The target was elongation factor 1-beta from the Asgard group.

Target sequence: MGEVLLVYEIRPETPEVTPKRLEELVRSKLPENVQMQDNPEEKPLFFGLVGIIGQFIIPEEDGAQDNLEDILNSIEEVSSIQMTFVTRL

Starting nanobody, numbered sequentially along the chain: EVQLVESGGGLVQPGRSLTLSCAASGFIFSKDLMGWYRQAPGKQRELVAAISDSYIGYADSVKGRFTISRDNAKNSIYLQMNSLRPEDTALYYCAAEVSRKYYGGEYWGQGTQVTVSS

Here is the predicted structure of the unmutated complex.
Amino acid sequence: MGEVLLVYEIRPETPEVTPKRLEELVRSKLPENVQMQDNPEEKPLFFGLVGIIGQFIIPEEDGAQDNLEDILNSIEEVSSIQMTFVTRL
Amino acid sequence: EVQLVESGGGLVQPGRSLTLSCAASGFIFSKDLMGWYRQAPGKQRELVAAISDSYIGYADSVKGRFTISRDNAKNSIYLQMNSLRPEDTALYYCAAEVSRKYYGGEYWGQGTQVTVSS
Repeated sequence: MGEVLLVYEIRPETPEVTPKRLEELVRSKLPENVQMQDNPEEKPLFFGLVGIIGQFIIPEEDGAQDNLEDILNSIEEVSSIQMTFVTRL
Repeated sequence: EVQLVESGGGLVQPGRSLTLSCAASGFIFSKDLMGWYRQAPGKQRELVAAISDSYIGYADSVKGRFTISRDNAKNSIYLQMNSLRPEDTALYYCAAEVSRKYYGGEYWGQGTQVTVSS
């Protein structure tokens, strides 16, 4: 099996971080072996925050999911992430 | 477990001031958003103000009159309400958004009543 689909709800730190900006920041940090689907869905949250539902395709390798999560959590404008779905491709 | 306790509500005349306090207990970091919502009779609950270590924001209807602040040492937030108007009459709720890898959530206090009437 070669690849895994992971779906994360990605929450911004402040309402000033737009969903489009959040997507741009995420894409700028992804390694070449991680694909993020286009046009992530927006999700209204508490305090007027708007998150995105990011869908990622990664290699089925030890540590690949943890590495993706580390990258996402490293983004200053991201307050938290939560995986909502995972499946082998 | 997060608990939020509001205080400081009461009956005041228009044009006067009031300070609301919210003490938080449990697992809240300075990066988490805390703030105030209010609900007037027959209306939906609305955001009033929010604060974190990187953000302060206000509803348009209260800008210039209300000031939110946070004391991280006491794990508390405050809402200074100046130039109060009858339309500020509402039940004021403290709220927090706590996000963690394993758990997170939206937390509410019980509310403190503010009534502005002559």

All structures and effects on binding were predicted by computer, not measured.

## Variant 1: E97→L and S99→I

With E97→L and S99→I in the binder's CDR3, predicted binding was weaker than for the starting sequence, which remained the parent sequence. E97 had formed a salt bridge with target R11 and lain against target F46 and F47, while S99 had hydrogen-bonded to target R11 and S80. Neither new side chain could make such polar bonds, but the variant could not be placed reliably, and the effects of the two changes could not be separated.

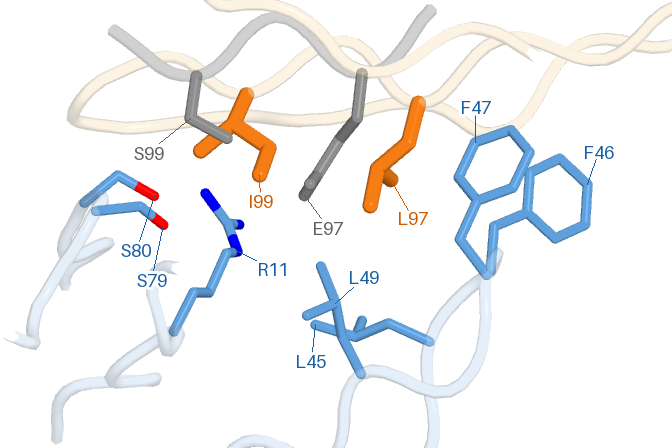
E97→L and S99→I near target R11, F46, F47 and S80, with old side chains in gray, new ones in orange and target residues in blue. The close-ups each come from a single predicted structure, whose polar contacts are dashed; the text goes by what most predictions agree on, which may be fewer bonds.

## Variant 2: G35→S

The CDR1 change G35→S was strongly disfavored by the calculation and was dropped. G35 had only grazed target F47, and no dependable complex emerged with serine. Since glycine has no side chain, even a small addition may have taken up room needed by the target's ring.

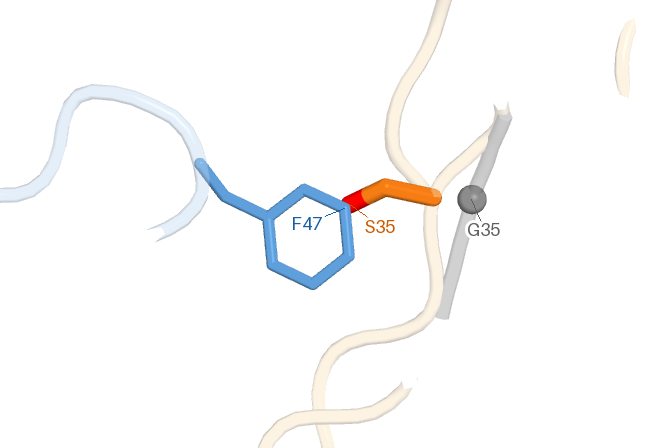
G35→S beside target F47, with the variant overlaid on the parent's pose.

## Variant 3: Y55→V and E106→I

Predicted affinity decreased sharply when Y55→V in CDR2 was combined with E106→I in CDR3, and neither was kept. Y55 had rested against target T14, P15 and E16, and E106 against target F46. The variant had no reliable placement. Valine was probably too short to cover the same surface as the tyrosine ring, although either change could have caused the loss.

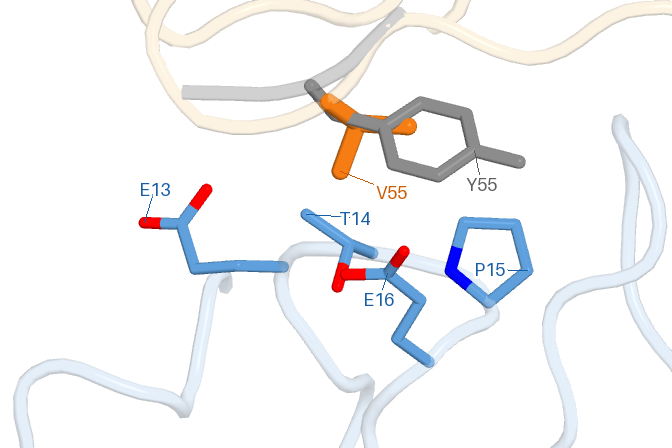
Y55→V near target T14, P15 and E16, with the variant overlaid on the parent's pose.

## Variant 4: G57→N

G57→N in CDR2 left predicted binding about the same, and the parent sequence was retained. Neither residue made a lasting contact with the target. Elsewhere, binder Y37 and Y55 lost their packing against target F46 and T14, respectively, and binder S99 lost its hydrogen bond to target S80, with no evident net cost.

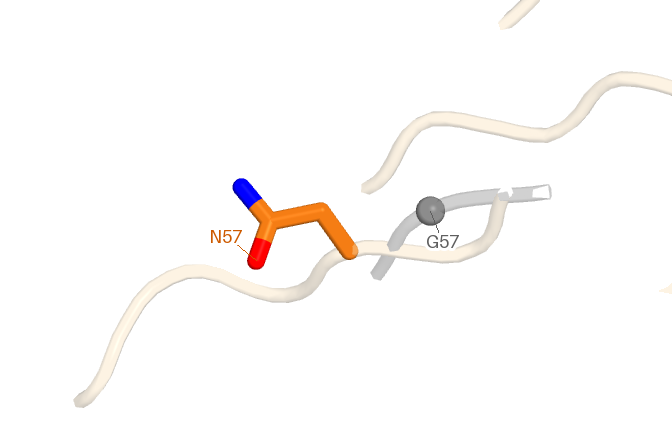
G57→N, with no target residue close enough to be drawn.

## Variant 5: K31→R and S54→R

Together, K31→R in CDR1 and S54→R in CDR2 were expected to enhance affinity, and this variant became the parent sequence. K31 had only brushed target E13, and S54 target T14. Both arginines formed salt bridges with E13, while the hydrogen bond from binder S99 to target S80 disappeared. Arginine's reach and positive charge plausibly suited this acidic loop, but the gain could not be assigned to either change alone.

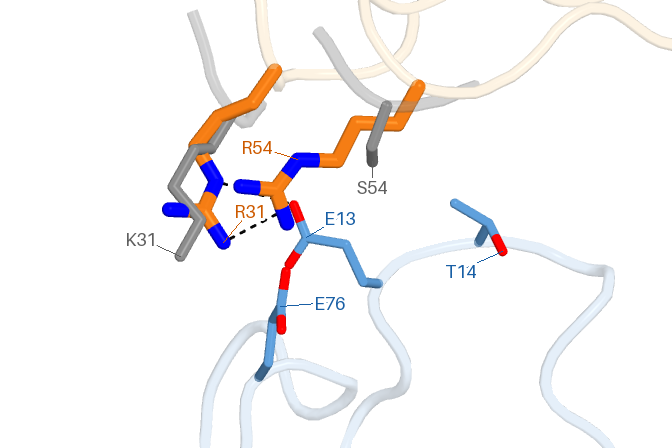
K31→R and S54→R with target E13, T14 and E76.

## Variant 6: E97→L and G104→A

The calculation favored the CDR3 pair E97→L and G104→A, and both were carried forward. L97 gave up the salt bridge with target R11 but stayed against target F46 and F47. A104 made light contact with R11, where glycine had made no steady contact with the target.

Leucine may have been a better neighbor for the aromatic rings than a charged carboxylate, and alanine may have steadied the loop. E97→L had also appeared in the disfavored variant 1, so the accompanying change or the different parent sequence evidently mattered.

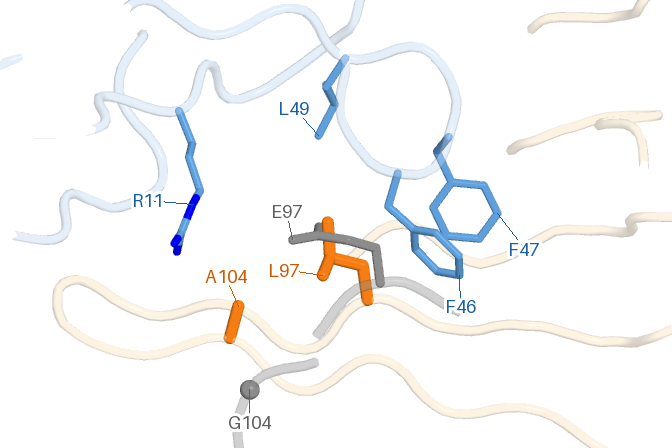
E97→L and G104→A with target R11, F46, F47 and L49.

## Variant 7: R54→T

Predicted affinity increased with R54→T in CDR2, which entered the parent sequence. The salt bridge from this position to target E13 was lost, and threonine only skimmed target T14. The gains appeared in CDR3, where binder Y102 settled against target E69 and I81, and binder A104 against target R11. The shorter side chain may have let the nanobody seat itself better. This also suggested that the R54 salt bridge had not been the essential part of variant 5.

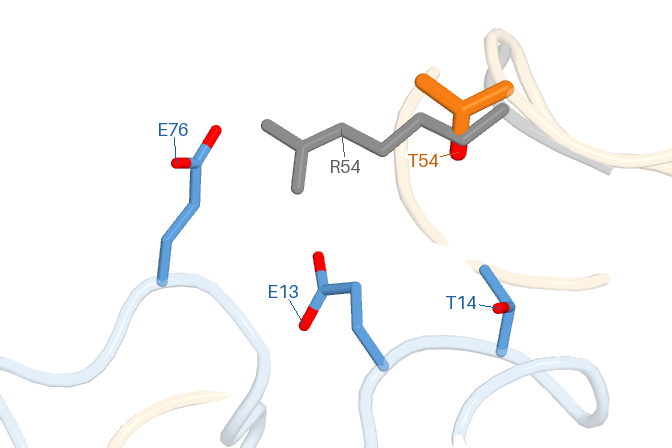
R54→T with target E13, T14 and E76.

## Variant 8: A104→R

A104→R in CDR3 was predicted to be harmful and was not kept. Like alanine, arginine lay against target R11, and it added a salt bridge with target E9 plus packing and a hydrogen bond with target Q82. Binder L97 also gained contact with R11. However, the new positive charge sat close to that of R11, and target N73 lost both its packing with binder K101 and its hydrogen bond with binder Y102. Repulsion and these losses probably outweighed the new contacts.

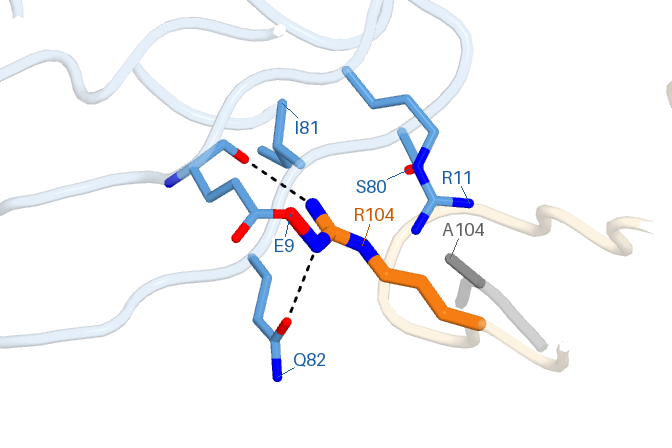
A104→R with target E9, R11 and Q82.

## Variant 9: A96→I and K101→N

Predicted binding was much weaker with A96→I and K101→N in CDR3, so the parent sequence stood. A96 had been in marginal contact with target F46 and F47. K101 had lain against target N73, with a hydrogen bond between its backbone and that of target I81. No trustworthy complex was obtained. Isoleucine may have crowded the region near the rings, or asparagine may have disturbed the loop's backbone pairing.

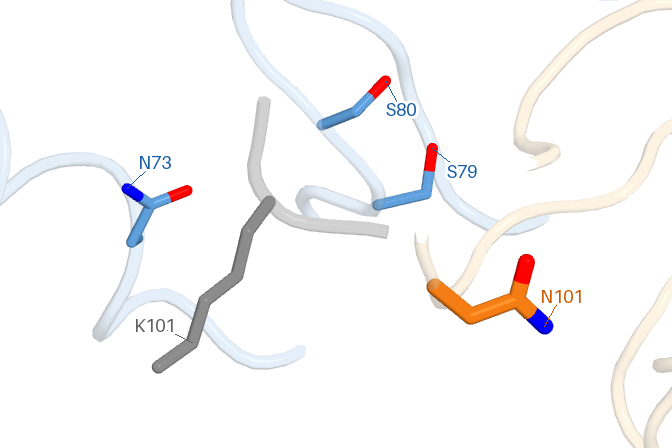
K101→N near target N73, S79 and S80, with the variant overlaid on the parent's pose.

## Variant 10: R100→G and Y107→D

The CDR3 changes R100→G and Y107→D were expected to reduce affinity greatly and were discarded. R100 had only grazed target S79 and S80, and Y107 target F46. These light contacts did not explain so large a loss, and the variant's position on the target was uncertain. One or both residues may have supported the shape of CDR3.

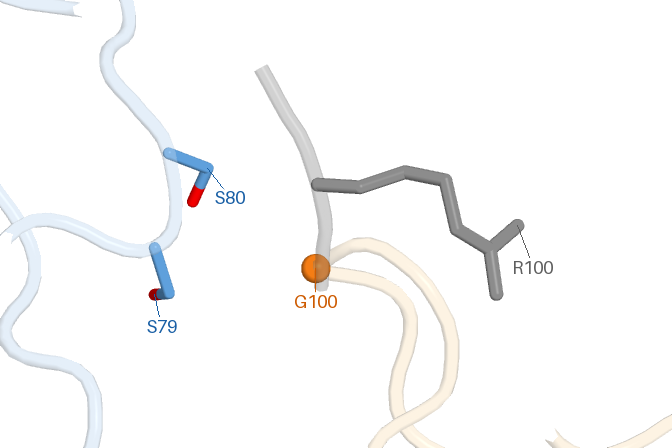
R100→G near target S79 and S80, with the variant overlaid on the parent's pose.

## Variant 11: R100→Q

On its own, R100→Q caused a large decrease in predicted affinity and was rejected. Glutamine lost arginine's faint contact with target S79 and S80, and the nanobody moved on the target. Binder E106 gained packing against target L45 and a hydrogen bond to the backbone of target F46. Meanwhile, binder Y37 lost its packing against F46, and binder Y55 against target T14 and P15. R100 therefore seemed to help set the binding orientation despite making little direct contact.

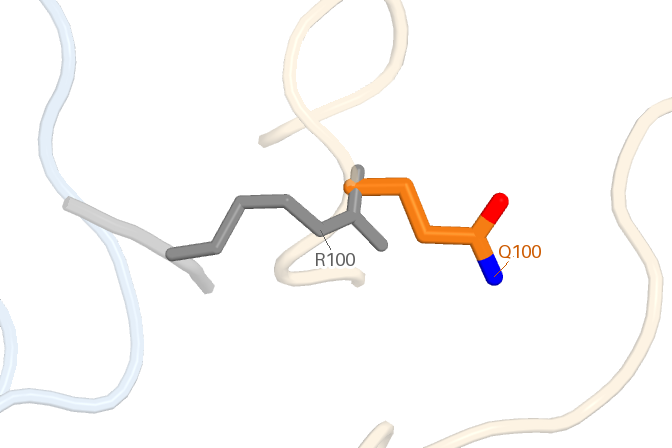
R100→Q, with the parent binder overlaid on the new pose and no target residue close enough to be drawn.

## Variant 12: Y55→L

The calculation strongly disfavored Y55→L in CDR2, and tyrosine stayed. Y55 had covered target T14, P15 and E16, whereas the leucine variant could not be positioned with confidence. Hydrophobicity alone was apparently not enough. Flat aromatic rings often stack well on proline, which could explain this result and would also fit the valine in variant 3.

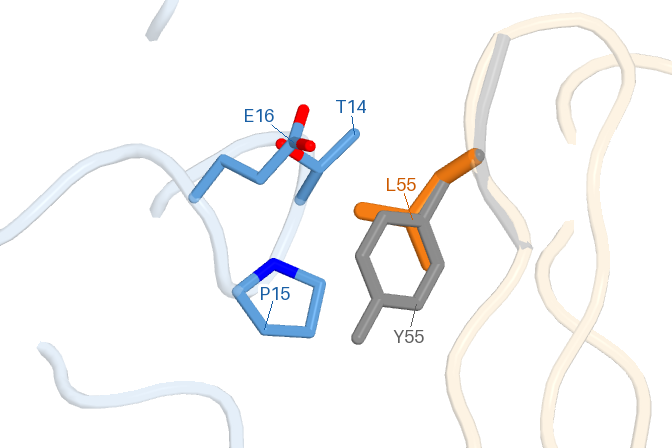
Y55→L near target T14, P15 and E16, with the variant overlaid on the parent's pose.

## Variant 13: G105→N

G105→N in CDR3 was predicted to be helpful and joined the parent sequence. Neither residue touched the target consistently, so the contacts did not explain the gain. One possibility was that replacing a flexible glycine restrained the loop in a useful shape.

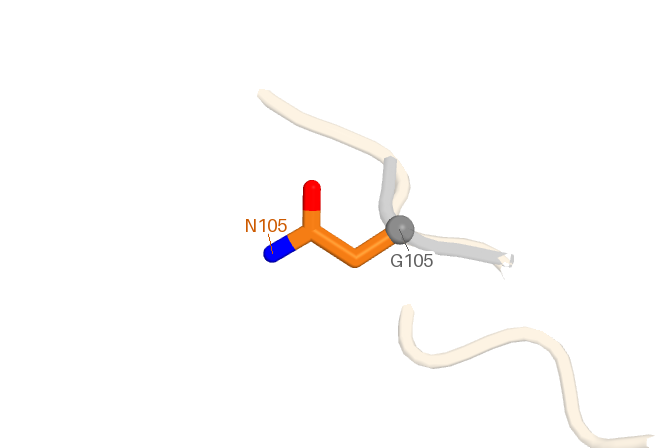
G105→N, with no target residue close enough to be drawn.

## Variant 14: L97→D

With L97→D in CDR3, predicted binding was weaker, and leucine was retained. Aspartate kept the contact with target F46 and F47 and formed a salt bridge with target R11, while binder S99 gained hydrogen bonds to target S79 and S80. The cost of stripping water from a charge beside the aromatic rings may have exceeded the value of these bonds, a reading consistent with variant 6.

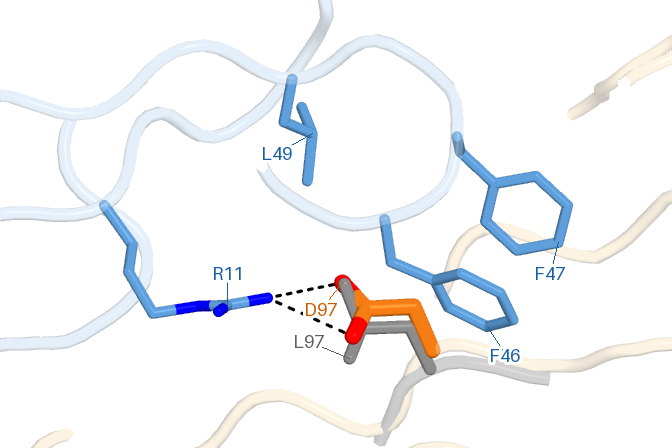
L97→D with target R11, F46, F47 and L49.

## Variant 15: R100→K and Y102→W

Predicted affinity decreased with R100→K and Y102→W in CDR3, and neither was adopted. Lysine brushed target S79 and S80 as arginine had. Tryptophan kept tyrosine's packing against target E69 and I81, but only leaned against target N73, to which tyrosine had hydrogen-bonded. Losing that bond may have mattered, although position 100 had already proved sensitive on its own.

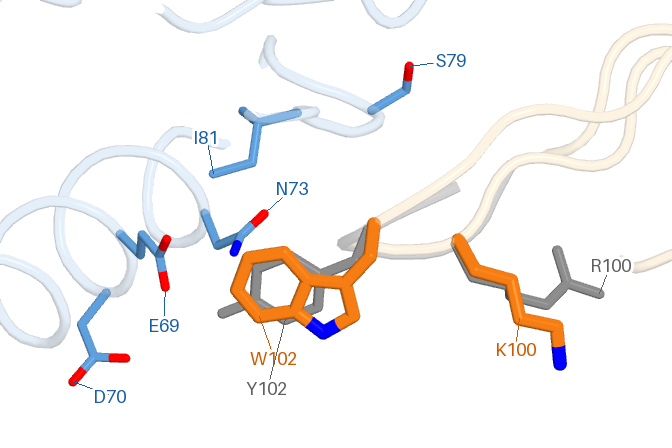
R100→K and Y102→W with target E69, N73, S79 and I81.

## Variant 16: G35→L and R100→I

Combining G35→L in CDR1 with R100→I in CDR3 was predicted to be very harmful, and the parent sequence was unchanged. G35 had lightly touched target F47, and R100 target S79 and S80. The variant gave no reliable complex. Crowding near F47 and a disturbed CDR3 were both plausible causes, given the earlier single changes at these positions.

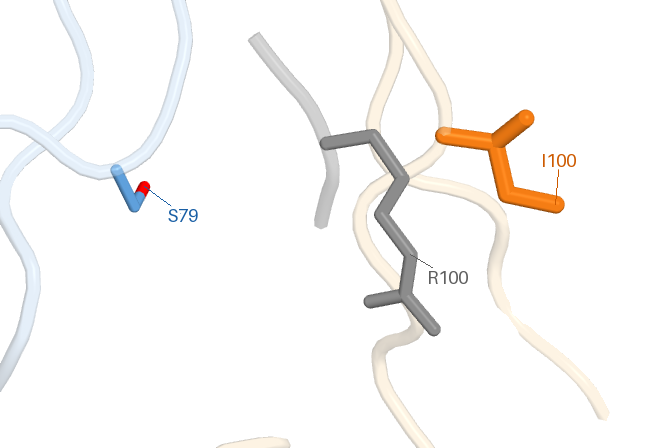
R100→I near target S79, with the variant overlaid on the parent's pose.

## The resulting design

Variant 13 was the best overall, with far stronger predicted binding than the starting nanobody and a confidently modelled interface. Relative to the start, it carried K31→R, S54→T, E97→L, G104→A and G105→N.

Final sequence: EVQLVESGGGLVQPGRSLTLSCAASGFIFSRDLMGWYRQAPGKQRELVAAISDTYIGYADSVKGRFTISRDNAKNSIYLQMNSLRPEDTALYYCAALVSRKYYANEYWGQGTQVTVSS

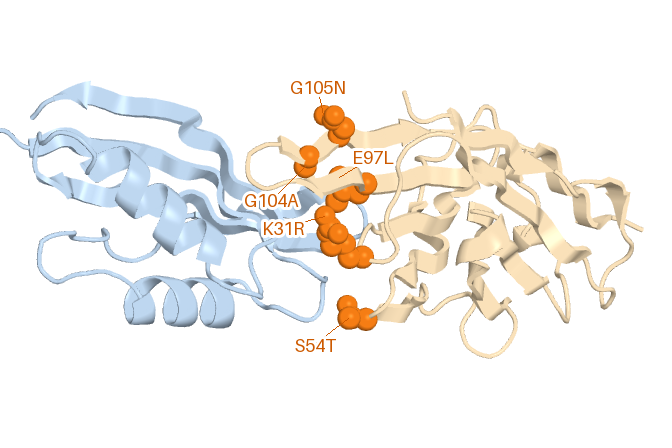
The whole final complex, with the target in pale blue, the binder in pale orange and side chains that differ from the start as orange spheres.

The predictions favored a largely hydrophobic cradle around target F46 and F47. Binder L33, L47 and A50 met F47, binder E106 and W108 met F46, and binder Y37, A95 and L97 met both, with Y37 also hydrogen-bonding to the F47 backbone. Within this cradle, leucine was preferred to aspartate at position 97, and glycine to serine at position 35.

Around that core, the favored design placed the aromatic ring of binder Y55 over target T14, P15 and E16. Binder Y102 lay against target E69 and I81 and hydrogen-bonded to target N73, while binder K101 rested against N73 and paired its backbone with that of I81. A small, uncharged alanine at binder position 104 suited target R11. The calculations also preferred threonine to arginine at binder position 54, asparagine to glycine at 105, and the original arginine at 100, although none of these made much direct contact. Binder R31 was favored only as part of a pair.

The predictions argued against adding a side chain at binder position 35, removing the ring at 55 or replacing R100. They also disfavored a negative charge at 97, beside the target's phenylalanines, and a positive charge at 104, beside target R11. A salt bridge alone was a poor guide: in single changes at binder positions 54, 97 and 104, the uncharged residue gave stronger predicted binding than the one that formed the bridge.